# Fitting an antibody to a helical face of an EthD domain

A surface that mixes charged and greasy side chains poses a double problem: a binder must cover the hydrocarbon without stranding the charges away from water. The largely helical site studied here, on an EthD domain-containing protein from Helotiales, placed glutamates and aspartates beside leucine, valine and methionine. The binder was an antibody Fv.

Target sequence: MAPTTVTFLYPVVPVTSKPFNFEYYLATHMPWVQKSWSKFGLQKWEVMKLDPVGGYTTELIMHWESLEAFRKALEEDSVDIMADIPNFSTVSPVQIWGDVVGGN

Starting Fv: VH: QVQLVQSGAEVKKPGASVKVSCKASGYSTTIPAIHWVRQAPGQGLEWMGRIAVMYGITKYAPRLQDRVTMTRDTSTSTVYMELSSLRSEDTAVYYCASVFGDTMYWGQGTTVTVSS VL: DVVMTQSPLSLPVTLGQPASISCKSSQSLPDSDSYNGLNWFQQRPGQSPRRLIYQVSNRSPGVPDRFSGSGSGTDFTLKISRVEAEDVGVYYCLQRLKTLYLFGQGTRLEIK

Predicted complex (target, then binder):
């Protein structure tokens, strides 16, 4: 099975909205995600603060053993993790994924 | 403000089916999940199942999995719980509920009465 | 089958006195996943339930600090330091076990 990258991109929000809460995300949410999803095949994650000119402020990159591994994690252990999003974001992420087809 | 509004009371005969709706509003992000919980008269709370709304993924309580179906309509922000082969012991108040951040929101409840 | 057992089932309490409700799982809960720990709910007469405590000990917004939760493993406790008249109702524990959610049978709190 091909390794898969799953990316969550959080859009820029209006200035009147709360900004993305990196402190909560890194101290609380992502340790929970790692603890819950590592058993399904989450291998590595990276969080980036983005230049907003591209329309997004925050990126999560997850490295999975396969797309099937990610889908199994969603099926078994996603409801409470996804319910936590309002504690750090006022918008839903755009979700994209794909098989790794090259690299160095 | 997050709000869950359920469909009205139903009276059904044994063997029939009931479909209860739960319309969500006031969410600033995609609805994460809707849980269904029921409470028979004078009894405690029983978790029936949940639907992860974004992905359409369902999990049901083992006692009910042969008779319960949960579906979603993302265009109307509405989920449905359908219980088939109704019995008198299915008489209960049916609640939808959703966790959103640090808060849990509940619908007003839908009374379903099963009697001959 | 995993069950969540509450005790007592009926709890008459004198106004202003402390109350304690126990919740016990018949199977060990995953301690390594404390983020999905035990919850406590209150249902006042004629109302929908509301969550008091999540992840064992965190109070939900608007819940008075006289409510506290504790415990680990199979044994969990909800405490009310001083019972007020508005606390009358039924209290439920709820635990997630893998993908399933299990309620205790409830504890009816009444003022003597």
């Amino acid at each position: 099975m091909a390794p898969t990258t799953v990316t969550f991109l959080y859009p820029v929000v209006p200035v009147t909205s709360k900004p993305f809460n990196f402190e909560y995300y890194l101290a609380t949410h992502m340790p929970w995600v790692q603890k819950s999803w590592s058993k399904f095949g989450l291998q590595k994650w990276e969080v980036m603060k983005l230049d907003p000119v591209g329309g997004y402020t925050t990126e999560l990159i997850m490295h999975w053993e396969s797309l099937e591994a990610f889908r199994k994690a969603l099926e078994e252990d996603s409801v409470d993790i996804m319910a936590d999003i309002p504690n750090f974001s006022t918008v839903s992420p755009v979700q994209i994924w794909g098989d790794v087809v090259g690299g160095n | 403000q997050v709000q869950l509004v359920q469909s009205g009371a139903e009276v059904k005969k044994p063997g029939a089916s009931v479909k209860v709706s739960c319309k969500a509003s006031g969410y600033s992000t995609t609805i994460p999940a809707i849980h269904w919980v029921r409470q028979a008269p004078g009894q405690g709370l029983e978790w029936m199942g949940r639907i992860a709304v974004m992905y359409g993924i369902t999990k049901y309580a083992p006692r009910l999995q042969d008779r319960v179906t949960m579906t979603r309509d993302t265009s109307t922000s509405t989920v449905y719980m359908e219980l088939s082969s109704l019995r008198s012991e299915d008489t209960a108040v049916y609640y939808c509920a959703s966790v959103f951040g640090d808060t849990m929101y509940w619908g007003q409840g839908t009374t379903v009465t099963v009697s001959s | 089958d995993v069950v969540m057992t509450q005790s007592p089932l009926s709890l008459p309490v004198t106004l202003g006195q402390p109350a304690s409700i126990s919740c016990k799982s018949s199977q060990s809960l995953p301690d390594s996943d404390s983020y999905n720990g035990l919850n406590w709910f209150q249902q006042r007469p004629g109302q929908s339930p509301r969550r008091l405590i999540y992840q064992v000990s965190n109070r939900s917004p608007g819940v008075p600090d006289r409510f506290s939760g504790s415990g680990s493993g199979t044994d969990f406790t909800l405490k009310i330091s001083r019972v007020e008249a508005e606390d009358v109702g039924v209290y439920y524990c709820l635990q997630r076990l893998k993908t399933l959610y299990l309620f205790g049978q409830g504890t009816r709190l009444e003022i003597k």

All structures and outcomes came from computational prediction, and none was checked by experiment. H: and L: mark the antibody's heavy and light chains, each numbered sequentially, and unprefixed residues belong to the target. Each candidate was built on, and compared with, the best design so far, called the baseline.

## H:A33S and L:S34E

H:A33 rested against V79, while L:S34 only grazed K35. Replacing them with serine and glutamate was predicted to weaken binding. The candidate had no reliable modelled pose. A hydroxyl may have suited the nonpolar V79 poorly, but either mutation could have been responsible.

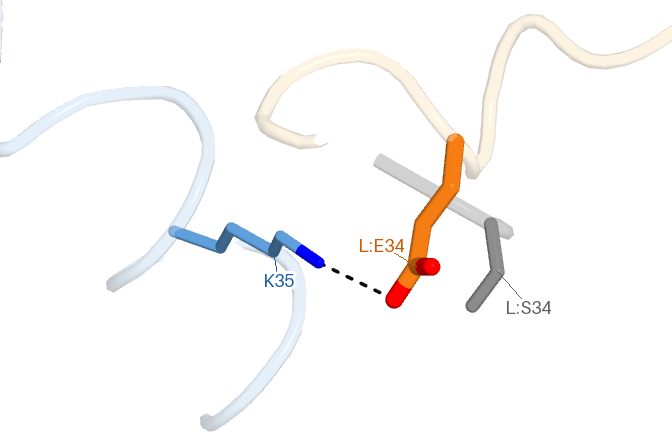
L:S34E near K35, with the old side chain in gray, the new one in orange and target residues in blue. Throughout, dashed lines are the polar contacts of just the one model drawn; some don't hold up in repeat predictions, and the text doesn't count them.

## H:R50K and L:Y35Q

H:R50 lay against V79, and the L:Y35 ring met W32 and K35. The lysine and glutamine replacements were together expected to reduce affinity. The binding geometry became uncertain, perhaps because the smaller side chains offered less packing surface.

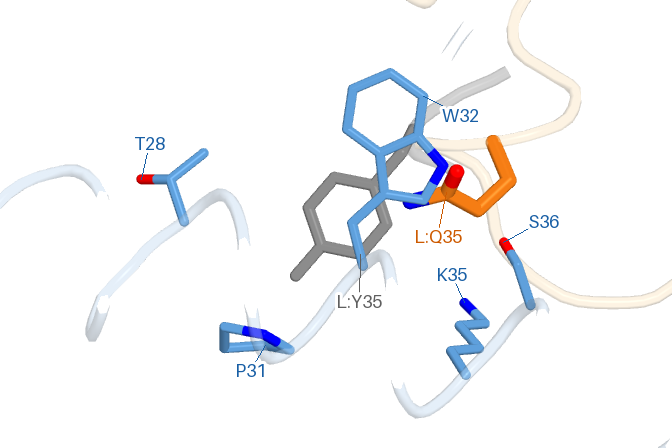
L:Y35Q laid onto the baseline pose, with T28, P31, W32, K35 and S36.

## L:D31K and L:T99K

L:D31 sat at the edge of K35, and L:T99 touched E76. With lysine at both positions, predicted binding weakened, and no dependable pose emerged. Repulsion between L:K31 and K35 might have outweighed any attraction between L:K99 and E76.

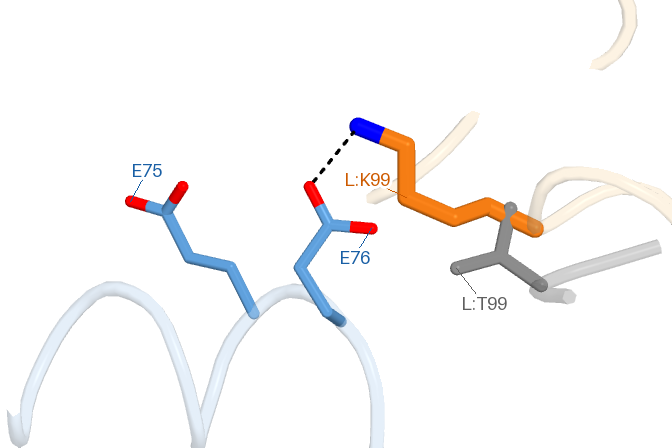
L:T99K beside E75 and E76.

## L:D33M and L:Y101N

L:D33 had no consistent partner, whereas L:Y101 hydrogen-bonded to D80. Introducing methionine and asparagine was expected to reduce affinity. The complex could not be modelled with confidence. Losing the tyrosine was a plausible cause, although the pair left this unresolved.

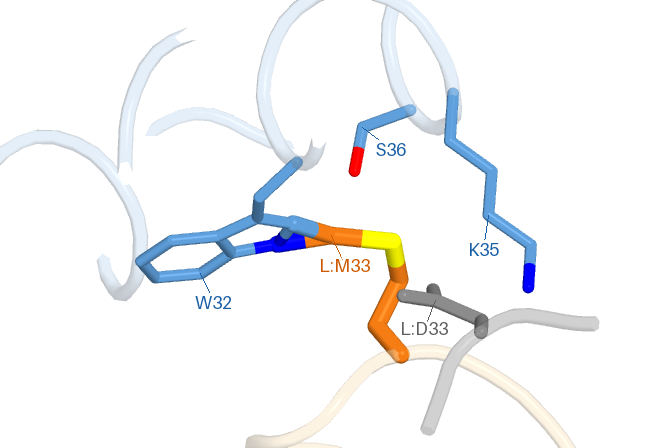
L:D33M with W32, K35 and S36.

## L:S34G

This candidate removed the serine side chain that brushed K35. The mutation was predicted to strengthen binding and entered the baseline. Glycine made no persistent target contact, so the benefit may have come from greater backbone freedom in CDR-L1.

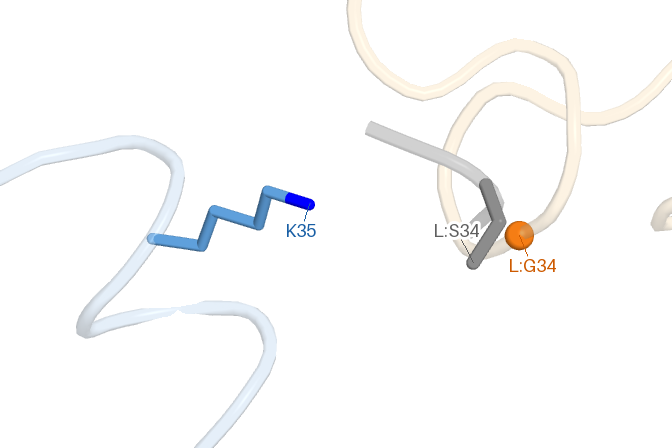
L:S34G near K35.

## L:R96L

L:R96, in CDR-L3, formed salt bridges with D77 and D80. Leucine in its place was expected to reduce affinity sharply. No trustworthy pose remained, probably because a neutral hydrocarbon could not compensate the carboxylates.

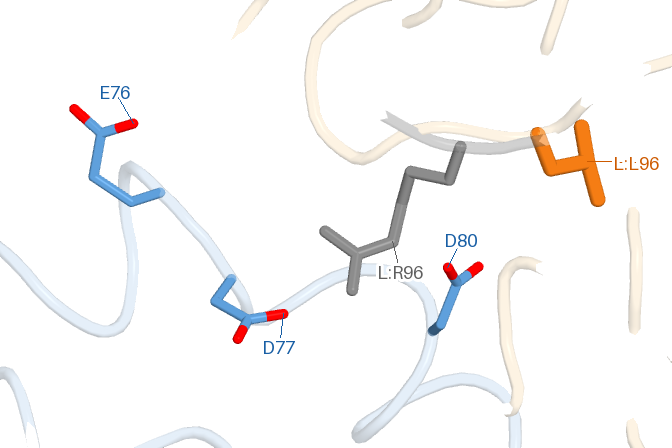
L:R96L with E76, D77 and D80.

## H:D102N

In CDR-H3, H:D102 hydrogen-bonded to N87 through its backbone. Exchanging the acid for an amide was expected to enhance affinity, and the mutation was kept. Asparagine also hydrogen-bonded to N87, while H:K59 gained packing and a salt bridge with E75. Shedding a negative charge near an acidic surface may have helped.

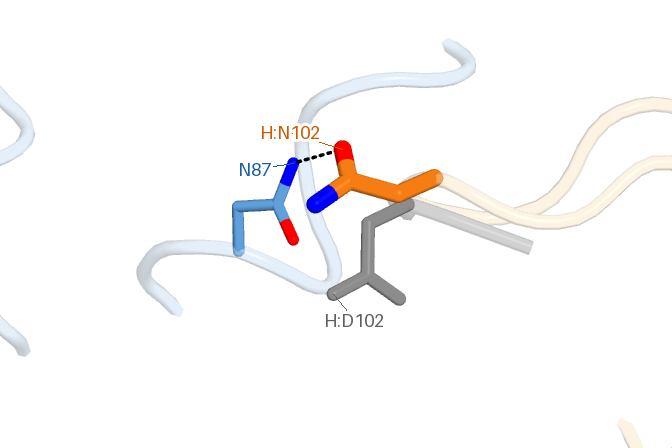
H:D102N beside N87.

## L:R96L on the updated baseline

The arginine, still paired with D77 and D80, was again changed to leucine. Once more, binding was predicted to weaken greatly. Leucine found no stable partner. L:D31 also lost a salt bridge to K35, and L:Y35 lost contact with P31 and K35, suggesting that the arginine helped position the light chain.

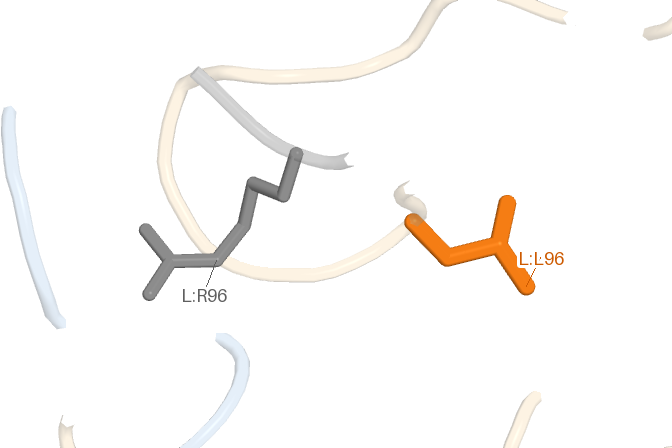
L:R96L, with the baseline binder laid onto the new pose and no target residue close enough to draw.

## H:I31L

H:I31, in CDR-H1, had no regular contact with the target. Its isomer leucine left predicted affinity essentially unchanged and was not adopted. Leucine likewise stayed out of the interface, and the loss of the H:K59 contacts with E75 carried no evident cost.

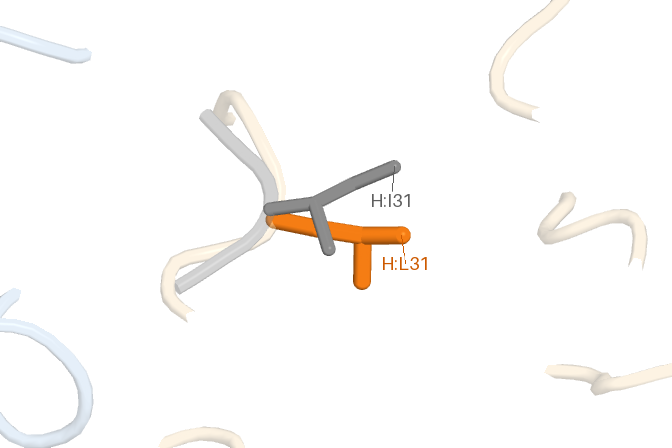
H:I31L, with no target residue near enough to draw.

## L:Y101F

Phenylalanine removed only the hydroxyl of L:Y101, the hydrogen-bond partner of D80. Binding was predicted to become much weaker, and the pose was no longer well defined. The ring alone apparently could not do the tyrosine's job at this stage.

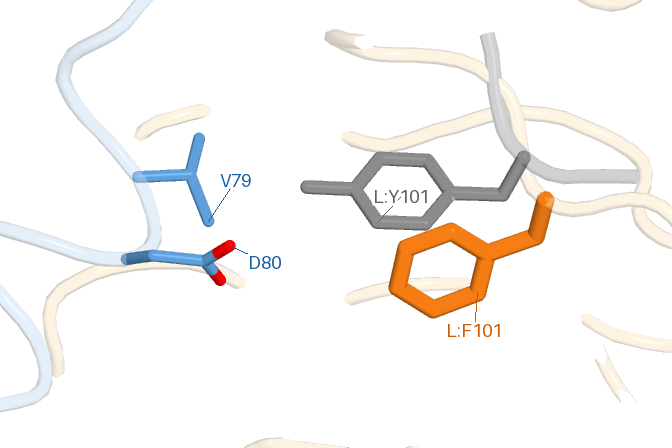
L:Y101F with V79 and D80.

## H:M54Y, H:V99P and H:F100Y

H:M54 lacked a steady partner, H:V99 touched A83, and H:F100 lay on P86. Mutating them to tyrosine, proline and tyrosine was expected to enhance affinity, so all three joined the baseline.

H:Y54 now reached Q95, while H:P99 and H:Y100 preserved the contacts with A83 and P86. H:S28 and L:R96 gained hydrogen bonds to the backbones of T90 and E76, respectively, although H:K59 lost its salt bridge to E75. Added aromatic surface or a stiffer CDR-H3 could have contributed, but no mutation was tested alone.

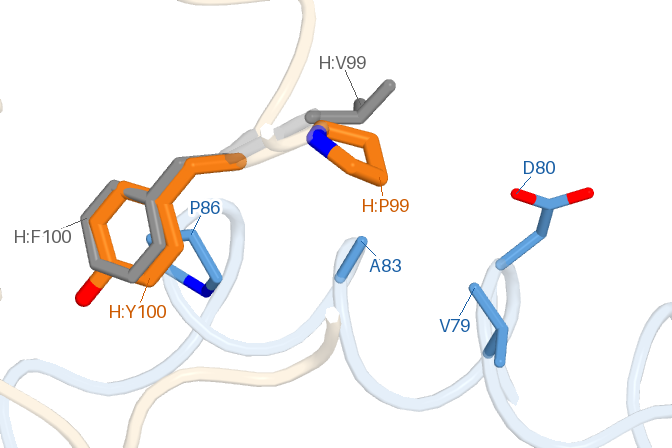
H:F100Y and H:V99P with V79, D80, A83 and P86.

## H:I31L and H:A52L

H:I31 remained clear of the target, and H:A52 just skimmed S78 and V79. Leucine at both positions was predicted to strengthen binding, and both were carried forward.

H:L52 packed against L74, while H:L31 still had no steady partner. H:T29 gained contact with I85 and T90, and H:P32 with V79. In exchange, H:R50 left V79, H:Y55 left M82 and H:I57 left L74. Since H:I31L alone had been neutral on an earlier baseline, the new leucine-to-leucine packing was the likelier cause.

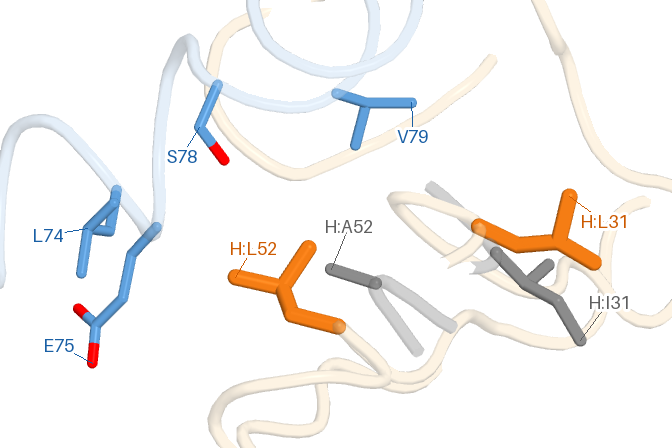
H:A52L and H:I31L with L74, E75, S78 and V79.

## L:Y35R

Arginine replaced the tyrosine that lay against W32 and K35. Expected affinity stayed about the same, and the baseline stood. Arginine retained only the W32 contact, perhaps because its flat, cationic end suited an indole ring better than a lysine.

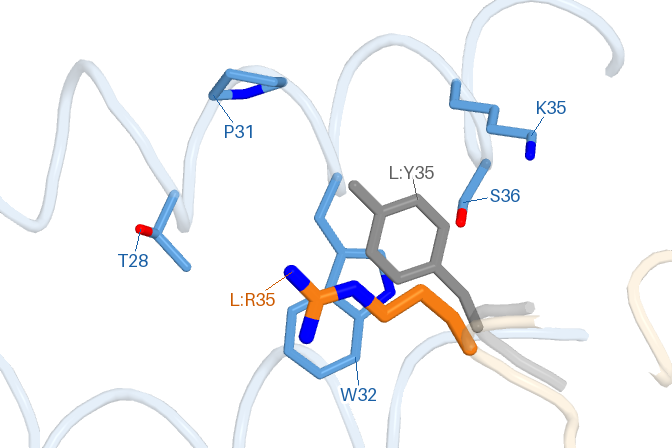
L:Y35R with T28, P31, W32, K35 and S36.

## L:Y101W

By this point L:Y101 only grazed V79 and no longer bonded to D80. Tryptophan here was expected to reduce affinity substantially.

The indole made no lasting target contact. H:S28 lost its bond to T90, and H:T29 slipped off I85 and T90, although H:Y54, H:Y55 and H:I57 gained contacts with Q95, F70 and L74, respectively. A lost D80 bond could not explain this result. The tyrosine may also have supported the shape of the binding surface.

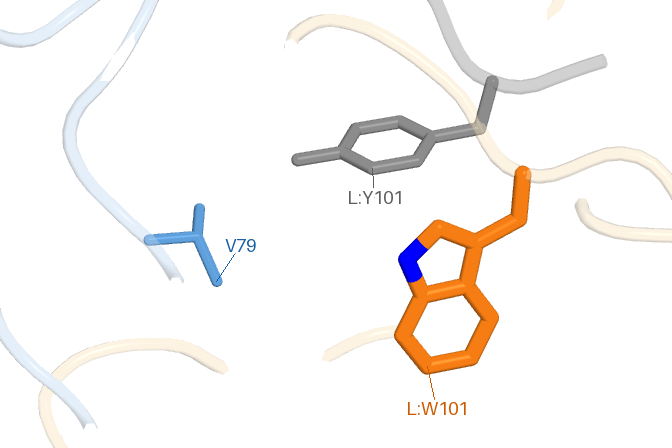
L:Y101W near V79.

## H:P32A and L:T99N

H:P32 nestled among V79, M82 and A83, and L:T99 lay along E75 and E76. With alanine and asparagine there, predicted binding hardly changed, and neither was retained.

Alanine disengaged and asparagine only brushed the glutamates. H:S28 and H:T29 lost T90, and H:Y55 lost W97. However, H:L31 now packed against M82, I85 and P93, which may have offset these losses.

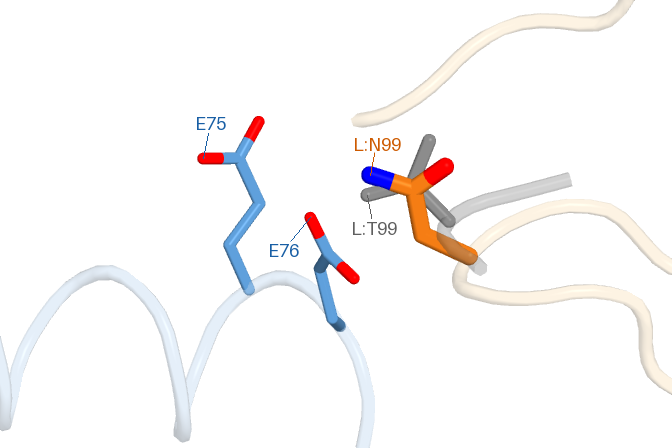
L:T99N beside E75 and E76.

## H:G101Q and L:Y35M

H:G101 formed a backbone-to-backbone hydrogen bond with A83, and L:Y35 covered W32 and K35. Glutamine and methionine at these positions were predicted to weaken binding.

Glutamine kept the backbone bond, packed against P86 and N87, and hydrogen-bonded to N87, but H:N102 lost its own bond to that residue. Methionine touched only W32, and the salt bridge from L:D31 to K35 disappeared. The new contacts may merely have displaced existing ones, and neither mutation could be singled out.

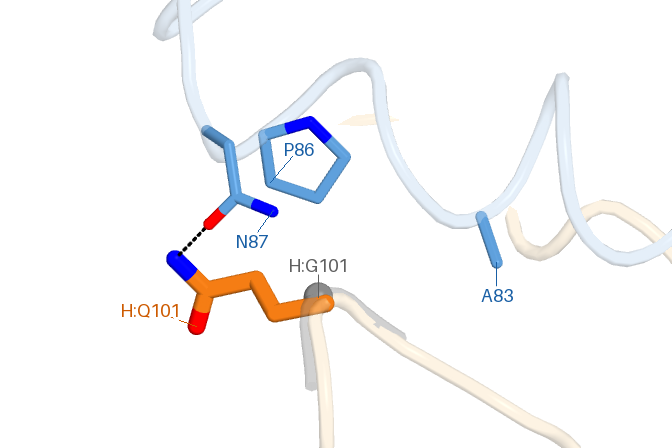
H:G101Q with A83, P86 and N87.

## The resulting design

The best design carried H:I31L, H:A52L, H:M54Y, H:V99P, H:F100Y, H:D102N and L:S34G. It was predicted to bind far more strongly than the starting Fv, with a confidently modelled interface.

Final Fv: VH: QVQLVQSGAEVKKPGASVKVSCKASGYSTTLPAIHWVRQAPGQGLEWMGRILVYYGITKYAPRLQDRVTMTRDTSTSTVYMELSSLRSEDTAVYYCASPYGNTMYWGQGTTVTVSS VL: DVVMTQSPLSLPVTLGQPASISCKSSQSLPDSDGYNGLNWFQQRPGQSPRRLIYQVSNRSPGVPDRFSGSGSGTDFTLKISRVEAEDVGVYYCLQRLKTLYLFGQGTRLEIK

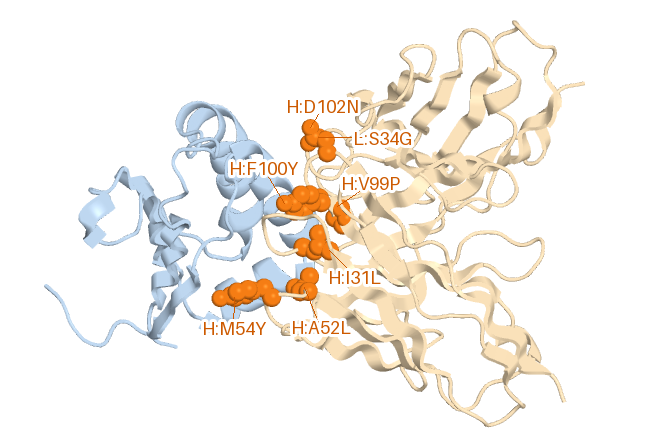
The final complex, with the target in pale blue, the binder in pale orange and the side chains that differ from the start as orange spheres.

## What the predictions favored

The predictions favored arginine at L:96, facing the acidic patch around D77, and tyrosine at L:101, even when it scarcely touched the target. Leucine at the former, or phenylalanine or tryptophan at the latter, brought the largest predicted losses. Elsewhere on the light chain, glycine was preferred to serine at L:34, L:D31 paired with K35, and either tyrosine or arginine at L:35 could cover W32.

On the heavy chain, the favored design laid nonpolar side chains against the helices: H:L52 on L74, and H:P32, H:A33 and H:P99 around V79 and A83. Tyrosines at H:54, H:55 and H:100 covered Q95, W97 and P86. Hydrogen bonds ran from H:S28 to T90, H:T30 to S92 and H:G101 to A83, and a neutral amide at H:102 was preferred to an acid beside N87.

Overall, the predictions favored covering the greasy patch while keeping a positive partner for the aspartates. They argued against stripping away that charge, replacing L:Y101, or assuming that extra contacts at one position would improve the whole interface.